Researcher: The target is a VOC domain-containing protein from Paenibacillus, possibly one domain of it. The site lies mostly on strands where oily and acidic side chains sit together, so a binder has to cover the former without leaving the latter short of polar partners.

The target sequence is: MRVHHFSLEVQDLEQSVAFYERLLGFVPESRLLLDGERIAFLKLGAARLELVQPAALASASSQSEASASAAPTTGARLLQTHMAFEVDDLRAAIDPLLHAGCVLVEGPSLLANGWSNVFLDGLNGERLEFVELKKFDK

The starting design, a 66-residue helical minibinder, is: MTLDEEIQELMNQIYREAVEKYGRAGKSLARQVIHNLQMEYGKSGTPESKRELIEQLREVLRRVRQ

Predicted complex (target, then binder):
């Protein structure tokens, strides 16, 4: 068994493609339009990413009211899964992401094994982790 | 109908029928299969490559309908 791909729903496909390409180093491979859904496929090494913009709805009143009136979930919610990226320089990797509108959620933290990490929320609420595994230059 | 229009129509048909037959799993598989065919047969953008892509898309549609 092996992982085939990751998929993320996005609000603005071209904005999200630019984000993953320019700031996270993904390489766009293709785009599809399937029954009103816009899809982009990207890769980074062995990782395959599928970004999906749901079809635009013809009637805003019925879909907007349904979305706005959706009952809130109550109780404990499990921590969502996230993507983790290995980077050479943690600050250099995250500074452009913060300027692009990502939100610092946790860190930076220095771990006992000499590596450090940070968690951001991306432009569509996806949790992103960045990990510097190399020891600091002294 | 242009080659591009025929390609788009075939992709839409595959997607709709796969979702109708298999639900969410059909949606996921159709996206990946269509993407793989586009990467293999559609990258050059020549009329010949588009005709090959059409041939492959027609075969996928036939399999979905079985």
């Amino acid at each position: 068994m092996r992982v085939h791909h990751f998929s993320l729903e996005v609000q603005d496909l071209e904005q999200s493609v630019a984000f993953y390409e320019r700031l996270l180093g993904f390489v766009p491979e293709s785009r599809l339009l399937l029954d009103g859904e816009r899809i982009a496929f990207l890769k980074l090494g062995a990782a395959r990413l599928e970004l999906v913009q749901p079809a635009a709805l013809a009637s805003a009143s019925s879909q907007s009211e349904a979305s706005a009136s959706a009952a809130p979930t109550t109780g404990a919610r499990l921590l969502q899964t996230h993507m983790a990226f290995e980077v050479d320089d943690l600050r250099a990797a995250i500074d452009p992401l913060l300027h692009a509108g990502c939100v610092l959620v946790e860190g930076p933290s220095l771990l006992a094994n000499g590596w450090s990490n940070v968690f951001l929320d991306g432009l569509n609420g996806e949790r992103l982790e960045f990990v510097e595994l190399k020891k600091f230059d002294k | 109908m242009t080659l591009d229009e025929e390609i788009q129509e075939l992709m839409n048909q595959i997607y709709r029928e796969a979702v109708e037959k298999y639900g969410r799993a059909g949606k996921s598989l159709a996206r990946q299969v269509i993407h793989n065919l586009q990467m293999e047969y559609g990258k050059s953008g020549t009329p010949e490559s588009k005709r090959e892509l059409i041939e492959q898309l027609r075969e996928v549609l036939r399999r979905v309908r079985q």

How do they meet?

Modeller: All structures and effects on binding here are computed, not measured. The binder's first two helices lie against the target's L32 and L34, with polar contacts to its D35, E37 and E50. Each step mutates the template, the best design so far, and is compared with it.

Researcher: With R24E and Q56S, is binding tightened or loosened?

Modeller: Tightened, by the look of the prediction, so both enter the template. Neither position, in helices 2 and 3 respectively, holds steady contact with the target before or after, and the binder's H35 loses a hydrogen bond to the target's E29. The contacts don't explain the gain, and neither mutation can take sole credit.

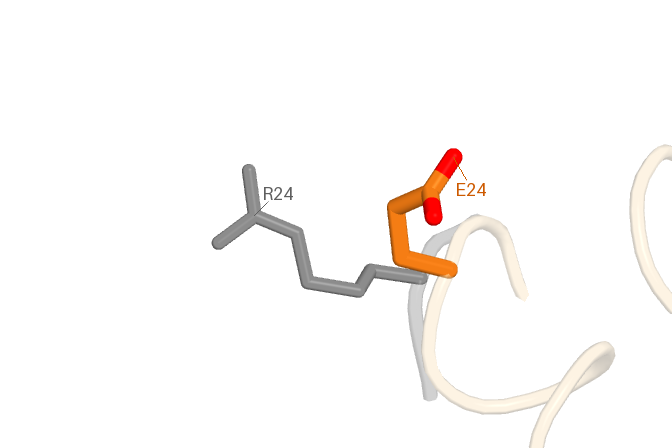
R24E, with no target residue close enough to draw; close-ups show the old side chain in gray, the new in orange and target residues in blue. Here and below, any dashes link polar atoms that lie close in one sampled model; the text counts only contacts that most of the models share.

Researcher: How does N12P change affinity?

Modeller: It probably lowers it sharply. N12, in helix 1, hydrogen-bonds to the backbone of the target's D35, and with proline the binder has no reliable placement. Proline cannot donate that bond and may also distort the helix.

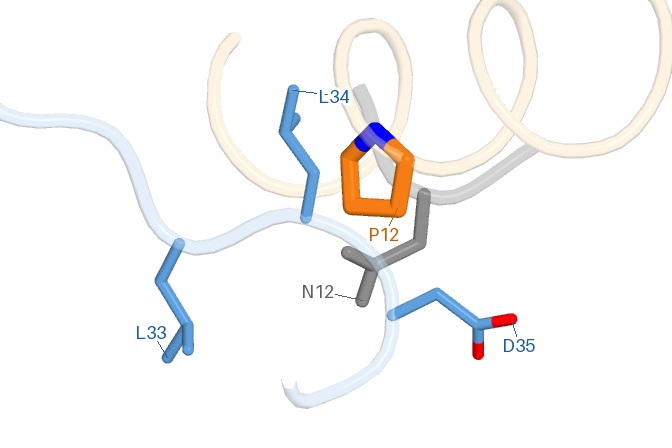
N12P beside the target's L33, L34 and D35.

Researcher: Is binding impaired by R16A?

Modeller: Yes, in the prediction. R16, one turn further along, rests against the target's D35 and forms a salt bridge with it. Alanine has neither the reach nor the charge, which plausibly explains why the docking becomes uncertain.

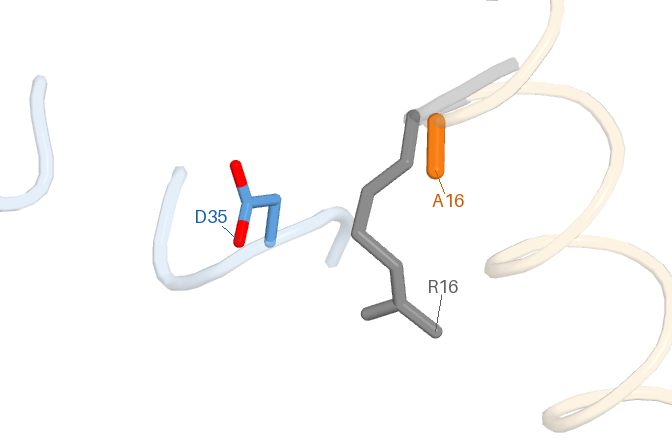
R16A near the target's D35.

Researcher: Do Y15R and R31F together tighten or loosen binding?

Modeller: They are predicted to loosen it greatly. Y15, in helix 1, lies against the target's L34 and D35 and hydrogen-bonds to E37. The binder's R31, in helix 2, pairs with the target's E37 and E50 while covering I39 and V52. The variant finds no convincing pose. It puts a charge beside a leucine and removes one from between two acids, and either could hurt.

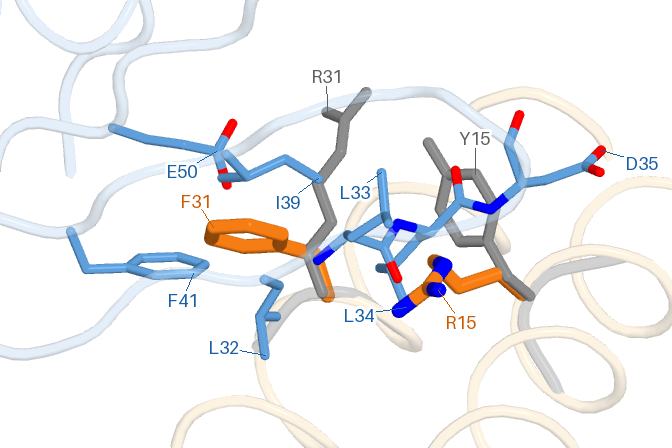
Y15R and R31F laid onto the earlier pose, with target residues including L34, D35, I39 and E50.

Researcher: How do I34M and M39Y change affinity?

Modeller: They probably lower it. In helix 2, I34 nestles against the target's L32 and L34, and M39 touches its E29. The variant's position is uncertain. Flexible methionine may fit the leucines less well, or tyrosine may be too bulky, but the pair doesn't separate these effects.

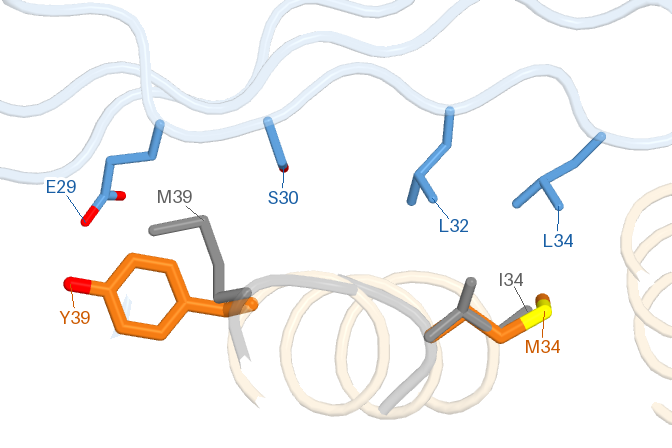
I34M and M39Y with the target's E29, S30, L32 and L34.

Researcher: Is binding impaired by N12K with I34K?

Modeller: Yes, severely, according to the model, which cannot place the variant with confidence. Long lysine replaces the short amide that bonds to the target's D35 backbone, and a second lysine brings charge to the target's L32 and L34. Both look like mismatches, in unknown proportion.

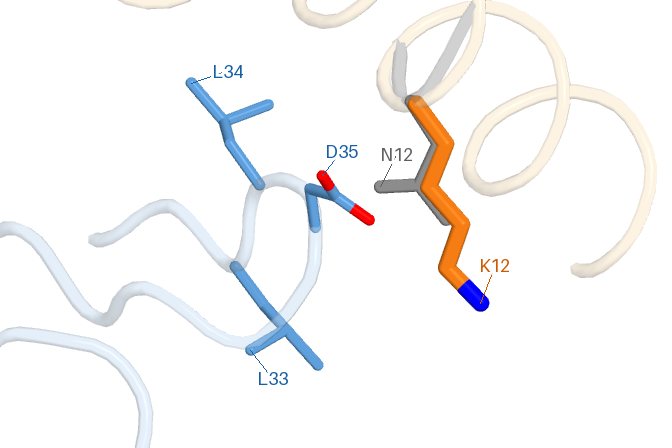
N12K laid onto the earlier pose, beside the target's L33, L34 and D35.

Researcher: With K27D, is binding tightened or loosened?

Modeller: Much loosened, by the look of the prediction, and no dependable pose remains. K27, in helix 2, only grazes the target's E37 in this template, so lost contact explains little. Repulsion between the new aspartate and that glutamate is a likelier cause.

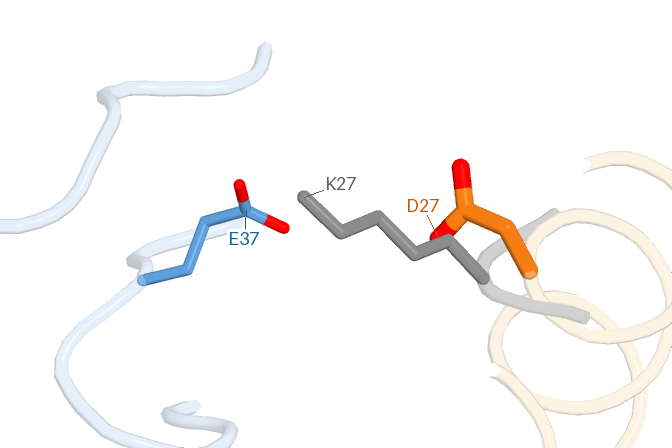
K27D laid onto the earlier pose, near the target's E37.

Researcher: How does I34Y alone change affinity?

Modeller: It probably lowers it. Isoleucine's fit against the target's L32 and L34 gives way to uncertain docking. Given the methionine and lysine variants too, I infer that this spot suits a compact, branched hydrophobic side chain, though only tyrosine appears on its own.

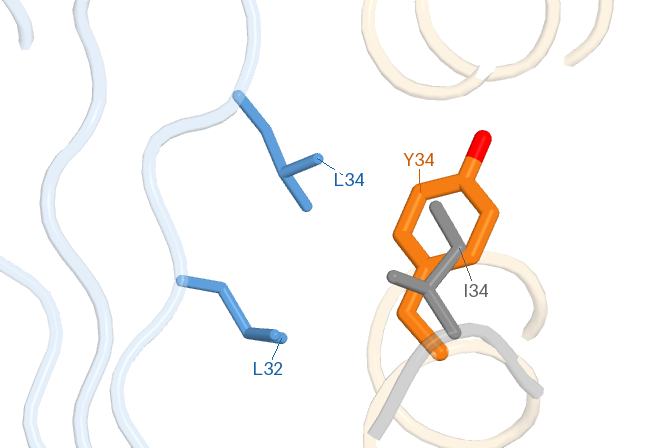
I34Y against the target's L32 and L34.

Researcher: Is binding impaired by Y15R with R16K?

Modeller: Yes, the predicted loss is large, with no settled pose. The binder gives up the ring that lies on the target's L34 and bonds to E37, along with the arginine paired with D35. Both replacements are positive, so simply offering positive charge to these acids seems insufficient.

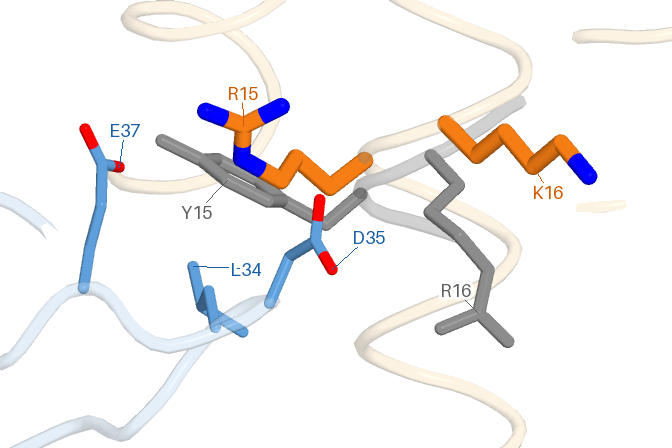
Y15R and R16K with the target's L34, D35 and E37.

Researcher: Does N12F tighten or loosen binding?

Modeller: It is expected to loosen it greatly, leaving the binder without a clear placement. Phenylalanine cannot hydrogen-bond to the target's D35 backbone. As with proline and lysine, the loss suggests that asparagine's small polar group is well matched to this loop.

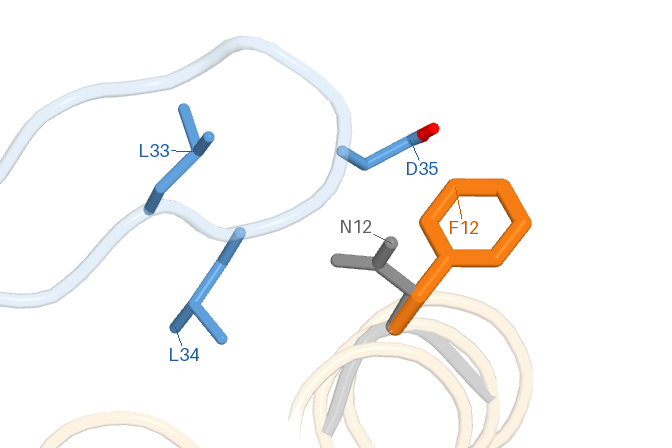
N12F laid onto the earlier pose, beside the target's L33, L34 and D35.

Researcher: How does V19H change affinity?

Modeller: It probably raises it greatly, and joins the template. Neither valine nor histidine at this helix 1 position keeps contact with the target, but the pose shifts. The binder's Y22 now meets the target's S109, and the backbones of its E24 and A25 hydrogen-bond to the target's E106, while its R31 loses the salt bridge to E37. The gain seems to come from engaging this second patch, though the contacts don't show why histidine favors the shift.

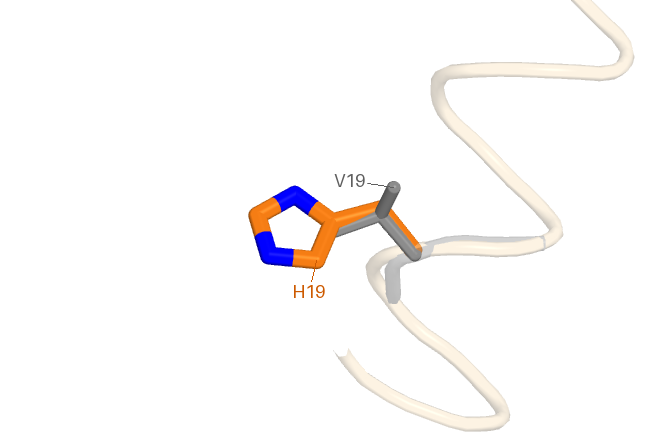
V19H with the old binder laid onto the new pose, and no target residue close enough to draw.

Researcher: Is binding impaired by R31Y?

Modeller: Yes, heavily, in the prediction, and the docking becomes unreliable. The binder's R31 runs along the target's I39, E50 and V52 and forms a salt bridge with E50. Tyrosine, like phenylalanine earlier, offers hydrophobic surface but lacks the long, flexible chain and charged tip that seem to suit this mixed spot.

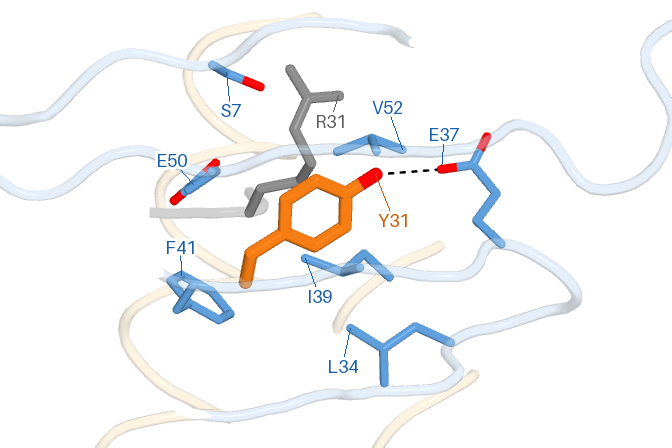
R31Y among target residues including I39, E50 and V52.

Researcher: With Y15L, is binding tightened or loosened?

Modeller: Much loosened, by the look of the prediction. Leucine still touches the target's L34 but loses tyrosine's packing and hydrogen bond with E37. Elsewhere, the binder's R31 regains E37 and its Q38 meets the target's L32, while its V33 leaves L111. Hydrophobic contact alone apparently cannot replace a ring tipped with a hydroxyl.

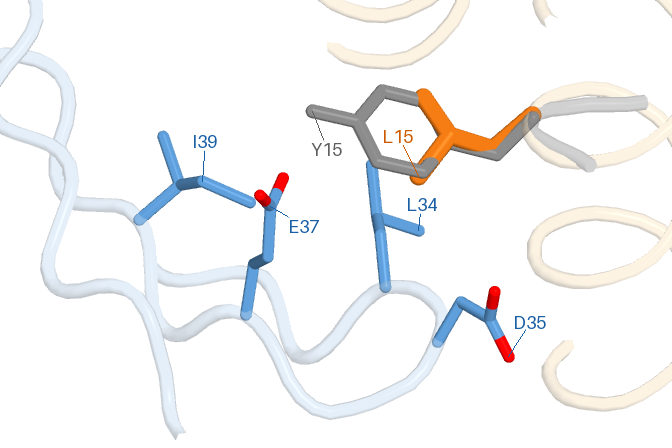
Y15L with the target's L34, D35, E37 and I39.

Researcher: How does E24K change affinity?

Modeller: It probably lowers it sharply. The binder's E24 lies against the target's E106 and bonds to it through its own backbone. Lysine keeps no steady contact, the pose shifts, and the binder's A25 and Y22 lose E106 and S109 respectively. Charge pairing would predict the opposite. Perhaps glutamate stabilizes the start of helix 2 better than a positive residue, which would also fit the earlier gain when R24 was replaced.

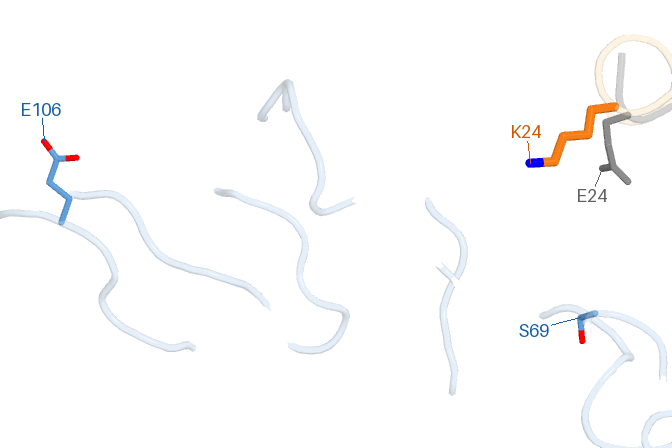
E24K with the target's S69 and E106.

Researcher: Is binding impaired by Y15M with E59D?

Modeller: Yes, the computed drop is large. Methionine, like leucine, keeps the target's L34 and loses E37. In helix 3, E59 only brushes the target's A112, and aspartate makes no lasting contact. Some contacts appear elsewhere, but the binder's G26 and L29 lose S109, and its R31 trades E50 for E37. By analogy with Y15L, I suspect the missing tyrosine, without clearing E59D.

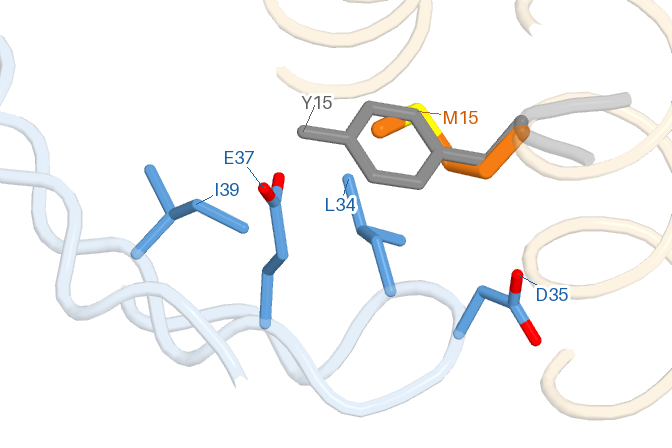
Y15M with the target's L34, D35, E37 and I39.

Researcher: Does N36G tighten or loosen binding?

Modeller: It is predicted to tighten it, so the template takes it on. N36, in helix 2, hydrogen-bonds to the target's R48 and rests on W115. Glycine does neither, and the binder's Q32 also loses bonds to the target's H5 and R48 and contact with F41. In exchange, the binder's A18 and Y22 reach the target's L111, and its V33 reaches A112. Removing the side chain may let the helices settle onto that hydrophobic surface.

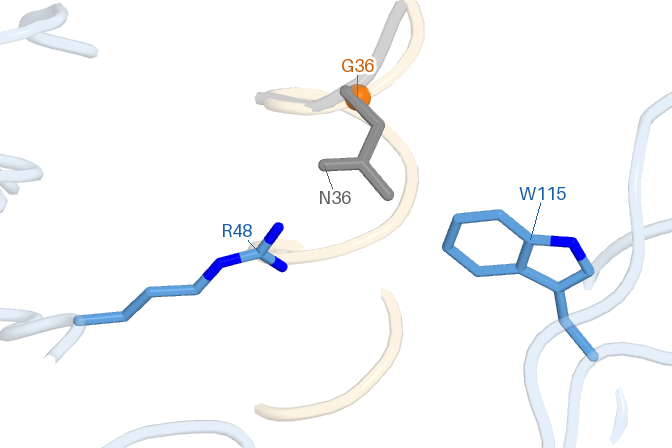
N36G with the target's R48 and W115.

Researcher: How do L29W and V60Y change affinity?

Modeller: They probably lower it greatly. The binder's L29, in helix 2, sits among the target's S109, L111, W115, S116 and N117, whereas V60, in helix 3, just skims A112. Neither new ring holds a steady contact. The binder's A18 and Y22 lose contacts along target residues 109 to 111, despite gains by its Q32 and H35. Tryptophan may be too large for the pocket, though V60Y could contribute.

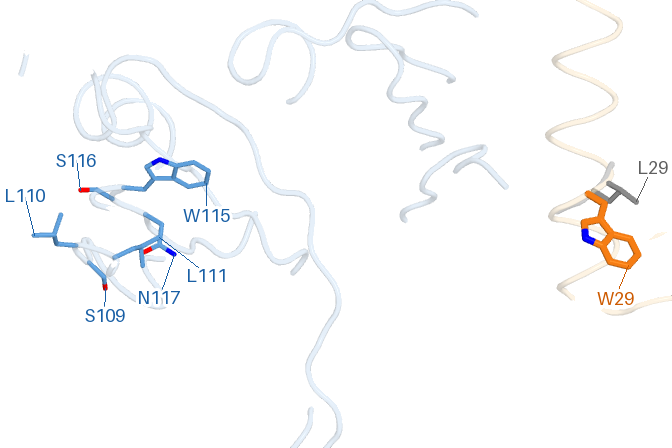
L29W among target residues including S109, L111, W115 and N117.

Researcher: Is binding impaired by N12F with R31K?

Modeller: Yes, greatly, in the prediction, with no trustworthy pose. Phenylalanine again removes the bond to the target's D35 backbone. Lysine keeps the charge but may not match arginine's fit against the target's I39, E50 and V52. Since N12F alone gives a large loss, this says little about lysine.

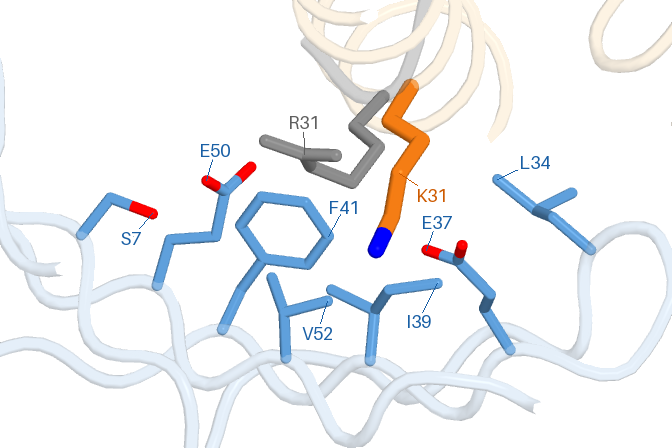
R31K laid onto the earlier pose, among target residues including I39, E50 and V52.

Researcher: With M11K and L29E, is binding tightened or loosened?

Modeller: Much loosened, by the look of the prediction, and the placement is uncertain. M11, in helix 1, covers the target's L34, and the binder's L29 fills the pocket by L111 and W115. Both mutations bring charge to hydrophobic surface, where shedding water is costly, so either could be responsible.

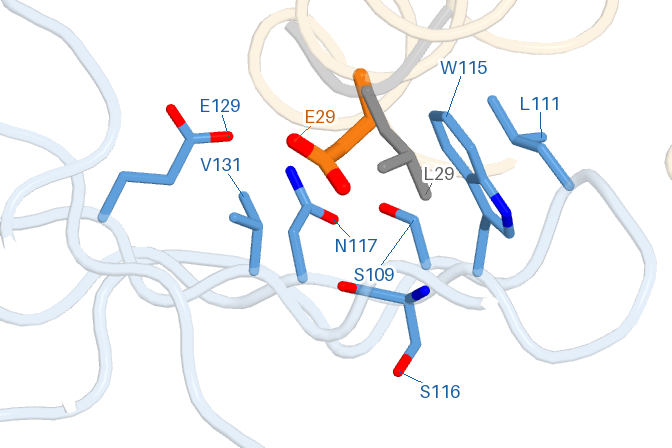
L29E laid onto the earlier pose, among target residues including L111, W115, N117 and E129.

Researcher: Which design comes out best overall?

Modeller: The one carrying V19H, R24E, N36G and Q56S. It is predicted to bind far better than the start, with a confidently modelled interface.

Its sequence is: MTLDEEIQELMNQIYREAHEKYGEAGKSLARQVIHGLQMEYGKSGTPESKRELIESLREVLRRVRQ

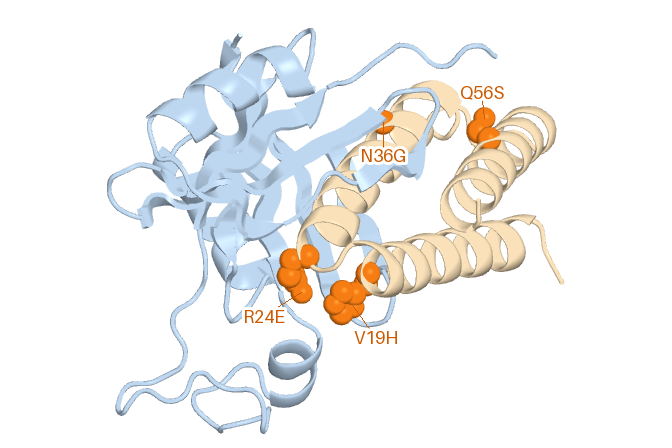
The final complex, with the target in pale blue, the binder in pale orange and side chains that differ from the start as orange spheres.

Researcher: What does this target want from a binder?

Modeller: The predictions favor covering two patches. At the first, the binder's M11 and compact I34 supply hydrophobic contact with the target's L34. Around them, the binder needs a small amide at 12 for the D35 backbone, arginine at 16 for its acid, tyrosine at 15 to span L34 and E37, lysine at 27 near E37, and arginine at 31 to reach E50 across I39 and V52.

At the second, they favor the binder's A18, Y22, L29 and V33 against the target's surface from S109 to W115, with the start of helix 2 offering its backbone to E106. Histidine at 19, glutamate at 24 and glycine at 36 appear to help that seating.

They disfavor losing the polar groups at 12, 15 and 16, an acid at 27, lysine at 24, and aromatic rings at 31 or 34. Less certainly, since the evidence comes from paired mutations, they also disfavor extra bulk at 29 and charge at 11, 29 or 34.